# Side-chain changes in a nanobody directed at a Burkholderiales response regulator

The target was a response regulator from Burkholderiales, or possibly one domain of it. The site was a mostly helical surface with an adjoining strand and loops, where hydrophobic side chains lay among charged and polar ones.

Target sequence: MYDSINFDVFDNKQMTLPRILVVEDNPDSLFLAAEILRTLGYDVDTAESGELALKQLSANPRDILFTDVSLPGMSGIDLARAAHAQYPTLRIIFATGYGDTLTRSLDFAAATIRKPYDLDQLQAALAG

Starting nanobody (VHH) sequence: EVQLVESGGGLVQAGGSLRLSCAASGFTVSDDVMTWYRQAPGKEREWVAAIIDNGPTFYADSVKGRFTISRDNSKNTVYLQMNSLKPEDTAVYYCNVLIERGGIYADSYWGQGTQVTVSS

This is the structural model for those sequences.
Amino acid sequence: MYDSINFDVFDNKQMTLPRILVVEDNPDSLFLAAEILRTLGYDVDTAESGELALKQLSANPRDILFTDVSLPGMSGIDLARAAHAQYPTLRIIFATGYGDTLTRSLDFAAATIRKPYDLDQLQAALAG
Amino acid sequence: EVQLVESGGGLVQAGGSLRLSCAASGFTVSDDVMTWYRQAPGKEREWVAAIIDNGPTFYADSVKGRFTISRDNSKNTVYLQMNSLKPEDTAVYYCNVLIERGGIYADSYWGQGTQVTVSS
Repeated sequence: MYDSINFDVFDNKQMTLPRILVVEDNPDSLFLAAEILRTLGYDVDTAESGELALKQLSANPRDILFTDVSLPGMSGIDLARAAHAQYPTLRIIFATGYGDTLTRSLDFAAATIRKPYDLDQLQAALAG
Repeated sequence: EVQLVESGGGLVQAGGSLRLSCAASGFTVSDDVMTWYRQAPGKEREWVAAIIDNGPTFYADSVKGRFTISRDNSKNTVYLQMNSLKPEDTAVYYCNVLIERGGIYADSYWGQGTQVTVSS
């Protein structure tokens, strides 16, 4: 009777959680963001640049792209446009020091969270 | 030693075409991202196009539909075909490669650039 309590919950959690790619040029910030998401139970990959993020997306499909706007070389906006064009079901979430006005020129939906963000803000953005 | 040498730049009238080449040496192409950037006088360097191995290609909105990035692995060379050129495309064009070392780390290498000038 007691041995089966967690099987359905465990299977449902793994089957329903989105796979996330986190993009951030600062290695310490990237590690922290990835660890927070992994603690919440998500499958998380990381990239230090937009260019590397595109390579990872082409190799391993993701459900959410969680990216800084300010990246060296390819910006987070450039990354989001390129990724959306190739992967139209990919959800885009921006982390920025500015509000969503930097992303208002996009012709597709994207969420924005302001740094520094807390766990509640992150979970709200992920929920969609 | 990784080296990138751009060529094919020049002076062209608006509406014209150029093909840039980026000849690479010192690495075996397998897991890399080859990228074109450009820098106009007094401006920051901006991303133009990327190709991942022989697979997907990606373009900045300002050049989409006009520029095509491609690769010939037998010549270890990446190309940028630029059609319908505009004066706004005037810049030094740089080739870049990111070579993965494992995980999230990569080494970045730049060429010397080639000048493209589009006259009205």

All complexes were modeled, and all outcomes were predictions rather than measurements. Residues are numbered sequentially along each chain, not by an antibody scheme.

Initially, the binder's CDR2 lay against target Leu54, Lys55, Ser58, Ala82 and Gln86, and its CDR3 against Glu48, Glu51, Leu52 and Lys55. CDR1 and the framework added further contacts. Each trial was compared with the parent sequence, the best design so far, and only changes that improved on it were carried forward.

Trial 1. The model indicated that D32S with E100Q greatly weakened the interface. In the parent, CDR1 Asp32 grazed target Lys55, and CDR3 Glu100 packed against target Leu52 and Lys55. The variant could not be placed reliably, but removing acidic groups near a lysine may have cost electrostatic attraction.

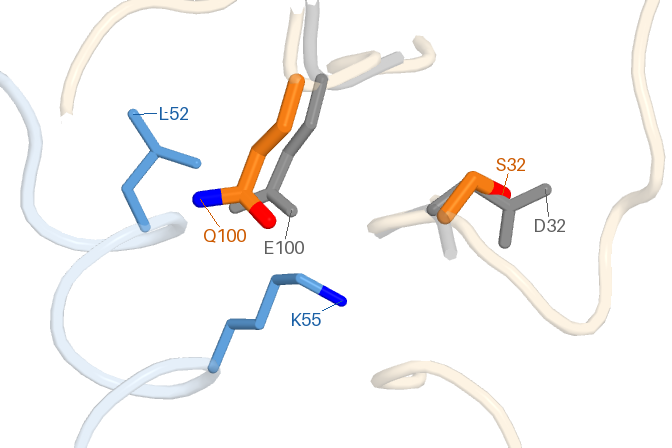
E100Q and D32S near target Leu52 and Lys55, with old side chains gray, new ones orange and target residues blue. The close-ups each come from a single predicted structure, whose polar contacts are dashed; the discussion ignores those that don't recur across predictions.

Trial 2. For F58K with I104T, predicted binding was sharply down. CDR2 Phe58 had covered target Leu54, Ala82 and Gln86, while CDR3 Ile104 had rested on target Glu48. No dependable pose emerged. A charged lysine plausibly suited the largely nonpolar patch poorly, although its effect was not isolated.

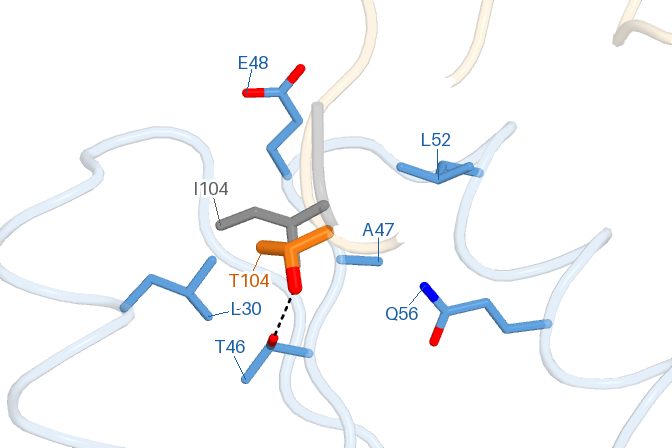
I104T shown with target Thr46, Ala47 and Glu48.

Trial 3. Introducing E100W and I104Y greatly decreased predicted affinity. Large aromatic rings replaced CDR3 side chains that had met target Leu52 and Lys55, and Glu48, respectively. The new contacts were uncertain, leaving crowding and the loss of negative charge as possible causes.

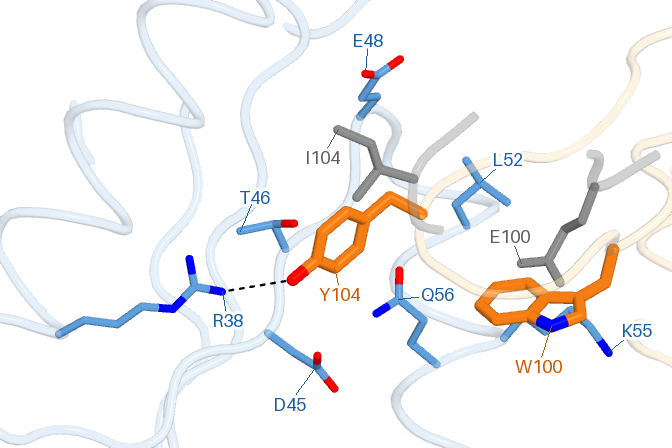
E100W and I104Y shown with target Thr46, Glu48, Leu52 and Lys55.

Trial 4. When D53I and F58L were put into CDR2, computed affinity fell steeply. Binder Asp53 had formed a salt bridge with target Lys55, which isoleucine cannot make, and leucine offered the target's Leu54 patch less surface than phenylalanine. Either loss could have explained why the variant found no convincing orientation.

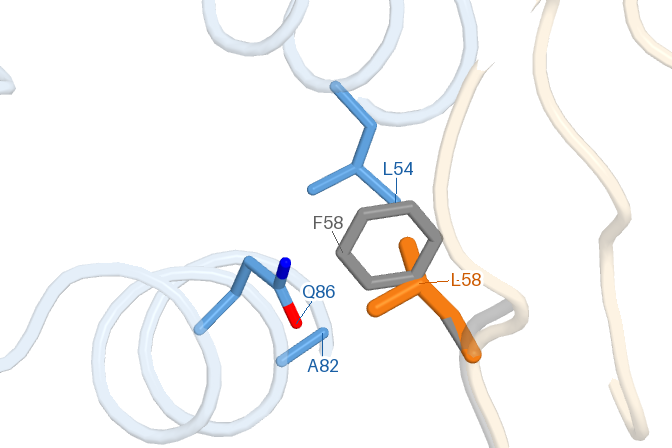
F58L, with the variant overlaid on the parent's pose, beside target Leu54, Ala82 and Gln86.

Trial 5. T35R with F58L was predicted to strongly disfavor complex formation. CDR1 Thr35 had only brushed target Glu51, and the variant gave no trustworthy complex. Arginine can pair with glutamate, but its bulk here, or the repeated loss of the Phe58 ring, may have outweighed any attraction.

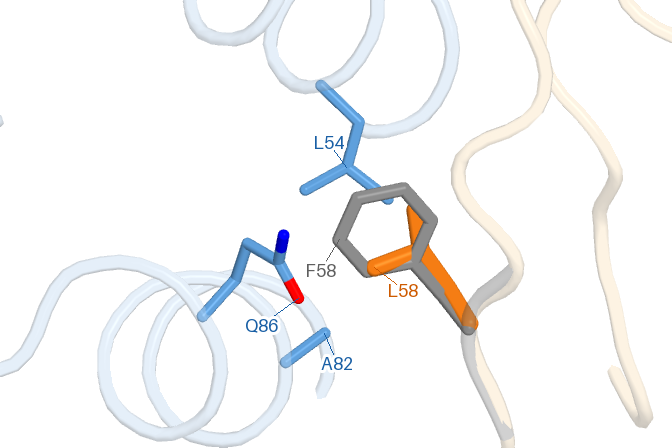
F58L and target Leu54, Ala82 and Gln86, with the variant superimposed on the parent's pose.

Trial 6. In a word, the prediction for P56K with F58Y was neutral. Tyr58 kept the contacts of phenylalanine, suggesting that either ring could serve. CDR2 Pro56 had packed against target Ser58, whereas lysine only skimmed Ser58, Gln86 and Tyr87. Among other shifts, binder Asn54 gained a hydrogen bond to target Ser58 and binder Glu100 a salt bridge to Lys55, while binder Ile52 left Leu54. The starting design remained the parent sequence.

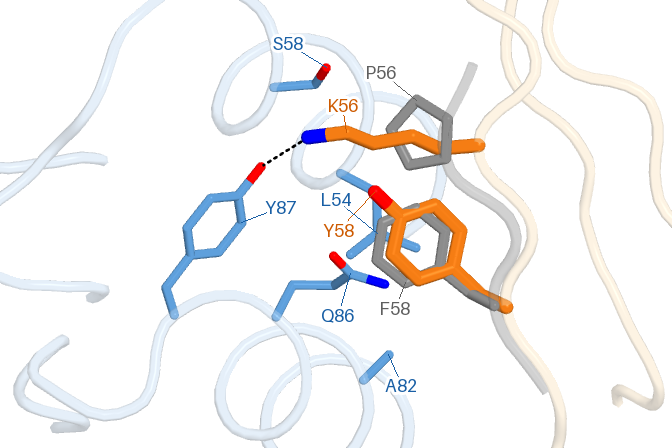
F58Y and P56K shown with target Leu54, Ser58, Ala82, Gln86 and Tyr87.

Trial 7. According to the model, D31Y with L98E greatly weakened the interface. CDR1 Asp31 had lain at the edge of target Lys55, and CDR3 Leu98 had packed against target Glu51. The variant's placement was unresolved, but repulsion between the new glutamate and Glu51 was a reasonable explanation.

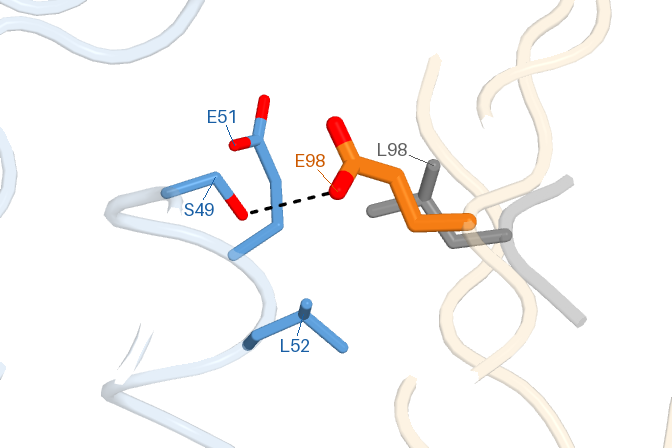
L98E shown with target Ser49, Glu51 and Leu52.

Trial 8. For N54D with I104S, predicted binding was up. Where Ile104 had simply leaned on target Glu48, Ser104 packed against target Thr46 and hydrogen-bonded to its side chain and backbone. It also made a backbone-to-backbone hydrogen bond with Glu48, and the backbone of binder Gly103 bonded to target Gln56. The small polar residue apparently let CDR3 settle along the target strand. CDR2 position 54 had no steady contact before or after, although a contribution could not be excluded. Both changes entered the parent sequence.

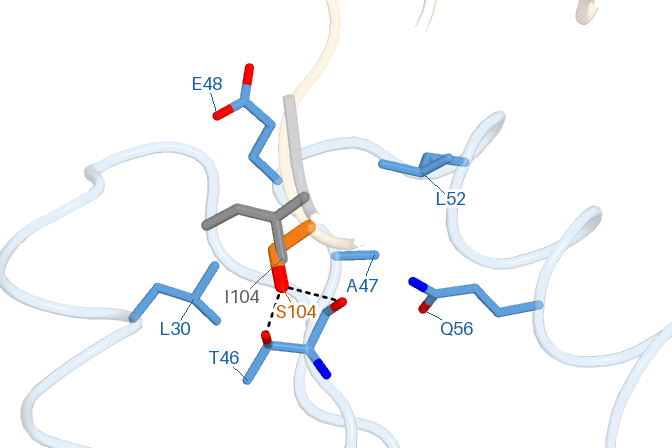
I104S shown with target Thr46, Ala47, Glu48 and Gln56.

Trial 9. Introducing F58I and Y105F decreased predicted affinity. Ile58 retained target Leu54 and Ala82 but lost Gln86, which binder Pro56 now contacted. CDR3 Tyr105 had packed against target Glu48, whereas phenylalanine only grazed Glu48 and Leu52. Looser packing at either position may have been responsible.

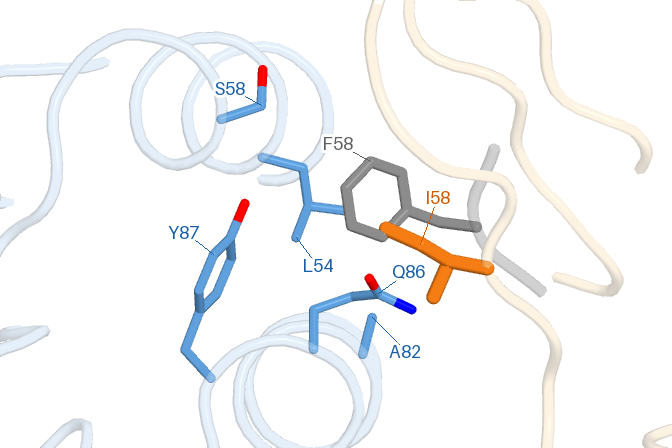
F58I shown with target Leu54, Ala82 and Gln86.

Trial 10. When T35Y and S104T were put into the binder, modeled affinity fell sharply. Tyr35 packed against target Glu51 and hydrogen-bonded to its backbone. Thr104 kept a hydrogen bond to target Thr46 but lost those to the Thr46 and Glu48 backbones. Target Lys55 lost its contacts with binder Ile52 and Asp53 and paired with Asp32 instead. The added bulk may have shifted the binder at a cost that the new contacts did not repay.

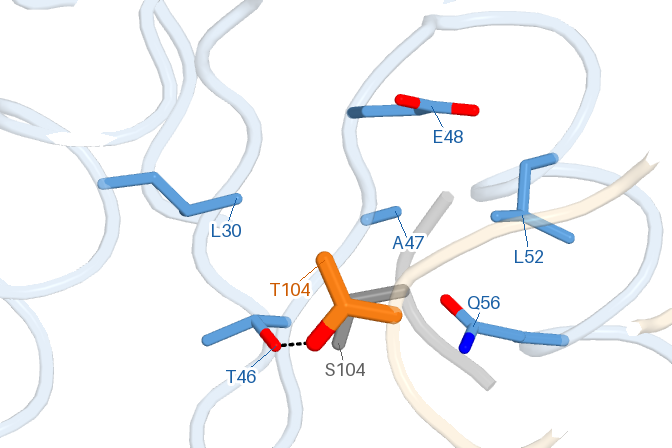
S104T shown with target Thr46, Ala47 and Glu48.

Trial 11. D53L with Y105I was expected to disfavor complex formation. Leu53 traded the salt bridge to target Lys55 for a marginal contact, and Ile105 barely reached target Glu48 and Leu52. Binder Ser104 also lost its bond to the target Thr46 backbone. A new salt bridge from binder Glu100 to Lys55 apparently did not compensate.

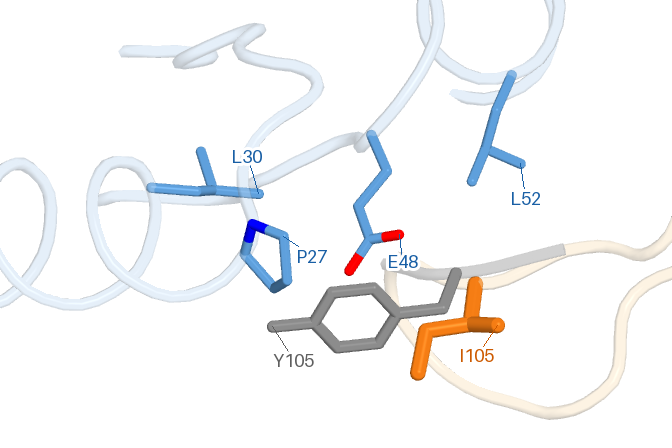
Y105I shown with target Glu48 and Leu52.

Trial 12. In a word, the prediction for F58S with G103R was worse. Ser58 made only faint contact with target Leu54 and Ala82 and none with Gln86. Arg103 preserved the backbone hydrogen bond to target Gln56, so uncovering the nonpolar patch seemed the likelier cause.

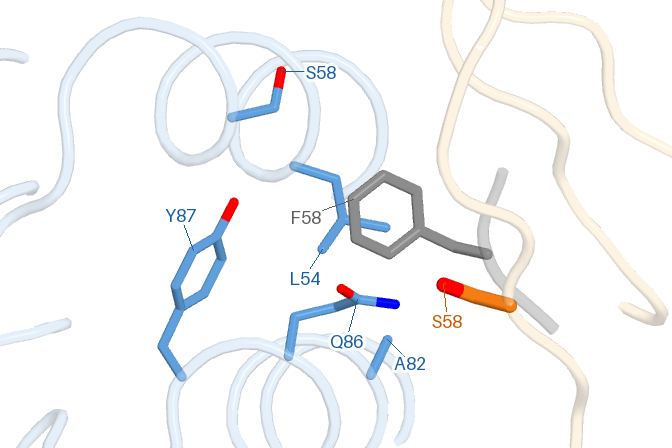
F58S shown with target Leu54, Ala82 and Gln86.

Trial 13. The model indicated that V33L with G103K weakened the interface. CDR1 Val33 had packed against target Lys55, but leucine met Glu51 instead. Lys103 kept the backbone bond to target Gln56. Lost packing on Lys55 or the added positive charge could have contributed.

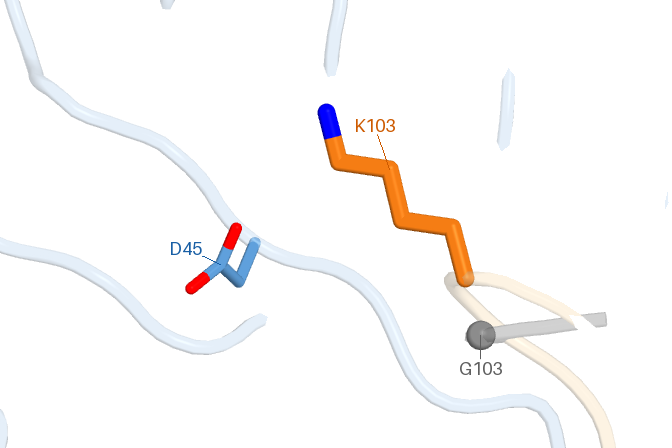
G103K shown with target Asp45.

Trial 14. For F58I with S104I, computed binding was far down. The changes removed both the ring covering target Leu54, Ala82 and Gln86 and the hydroxyl facing target Thr46, and no reliable pose remained. Because F58I had retained a pose in trial 9, losing Ser104 probably added to the damage.

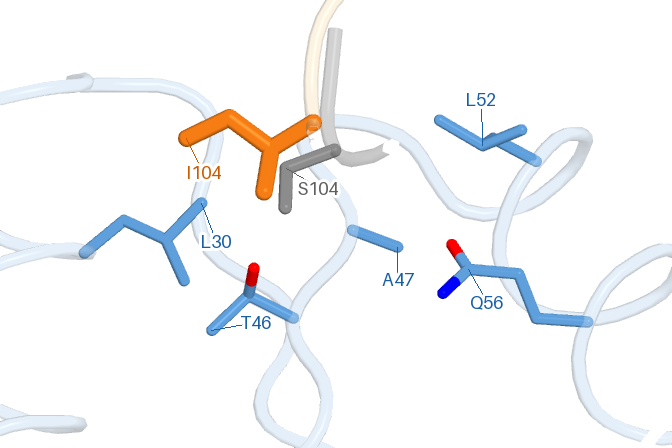
S104I shown with target Thr46, Ala47 and Gln56.

Trial 15. Introducing G103P and Y105S increased predicted affinity. Pro103 kept the backbone hydrogen bond to target Gln56, and Ser105 packed against target Glu48 as tyrosine had, so the contacts did not explain the gain. Proline may have restrained the loop in a suitable shape, but neither change was tested alone. Both joined the parent sequence.

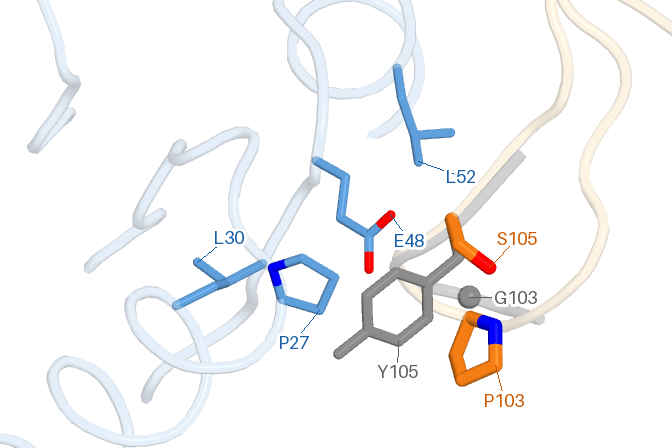
G103P and Y105S shown with target Pro27, Leu30, Glu48 and Leu52.

Trial 16. When L98H and P103V were put into CDR3, predicted affinity roughly held. Leu98 had packed against target Glu51 and Leu52; histidine gave up Leu52 but added a hydrogen bond to Glu51. Val103 lost the backbone bond to target Gln56. Gains and losses may have balanced, and the parent sequence was retained.

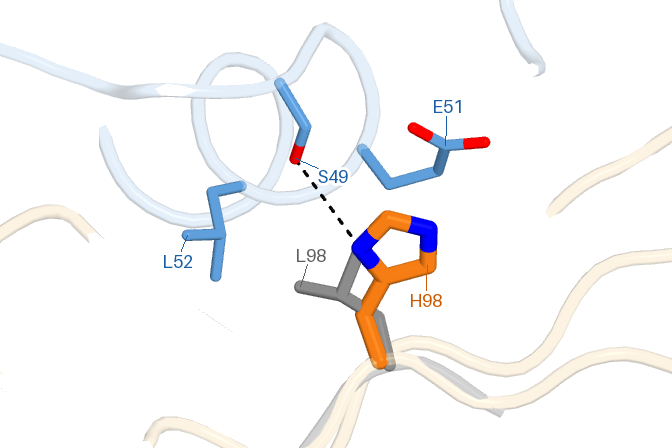
L98H shown with target Ser49, Glu51 and Leu52.

Trial 17. F58I with S105R was predicted to strongly disfavor complex formation. Ile58 still met target Leu54, Ala82 and Gln86, and Arg105 still met target Glu48, so the contacts offered no explanation. The result did agree with the earlier declines in variants lacking an aromatic ring at position 58.

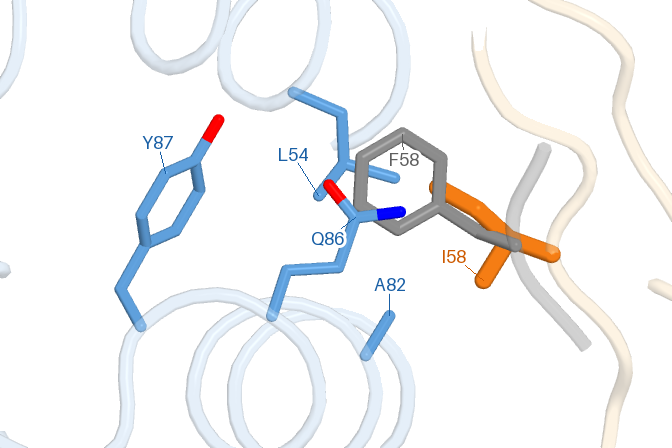
F58I shown with target Leu54, Ala82, Gln86 and Tyr87.

Trial 18. In a word, the prediction for I52V with P56V was better. Val52 kept isoleucine's packing against target Leu54 and Lys55, and Val56 packed against target Ser58, which proline by then only brushed. Binder Asp53 added packing on Lys55, and binder Phe58 reached target Tyr87. Together the changes appeared to seat CDR2 more closely, and both were kept.

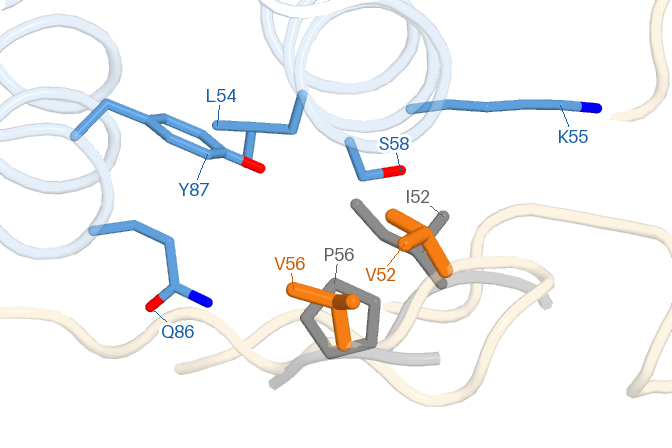
I52V and P56V shown with target Leu54, Lys55, Ser58 and Tyr87.

The best design carried I52V, N54D, P56V, G103P, I104S and Y105S. Its interface was modeled with confidence, and its predicted binding was far better than that of the starting nanobody.

Final sequence: EVQLVESGGGLVQAGGSLRLSCAASGFTVSDDVMTWYRQAPGKEREWVAAIVDDGVTFYADSVKGRFTISRDNSKNTVYLQMNSLKPEDTAVYYCNVLIERGPSSADSYWGQGTQVTVSS

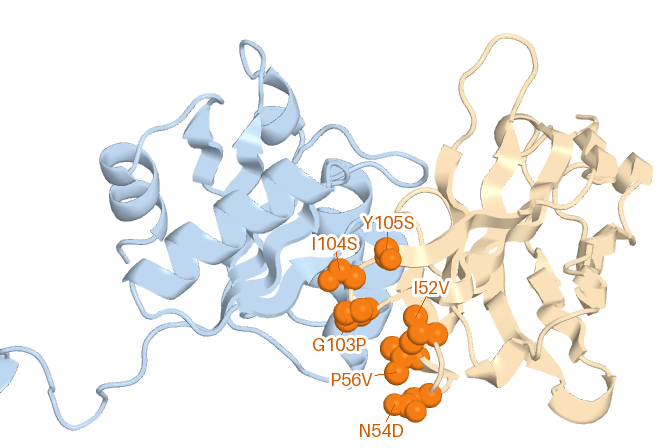
The whole final complex, with the target pale blue, the binder pale orange and side chains that differ from the start as orange spheres.

In CDR2, the predictions favored an aromatic residue at position 58 over target Leu54, Ala82 and Gln86, and valines together at 52 and 56. Target Lys55 was best surrounded by the acidic binder residues Asp53 and Glu100 and the compact hydrophobic Val33 and Val52. In CDR3, they favored a small hydroxyl-bearing serine at 104 against target Thr46 and Glu48, flanked by Pro103 and Ser105, and leucine or possibly histidine at 98 against target Glu51. The unvaried framework completed the interface, with binder Tyr37 hydrogen-bonded to Glu51, Trp47 against Met74 and Asp78, and Asp61 paired with Arg81.

Because changes came in pairs, these single-position preferences remained inferences. Within that limit, the predictions favored avoiding nonaromatic residues at binder position 58, bulky ones at 35, anything larger than serine at 104, an acid facing target Glu51, and the removal of acids around target Lys55.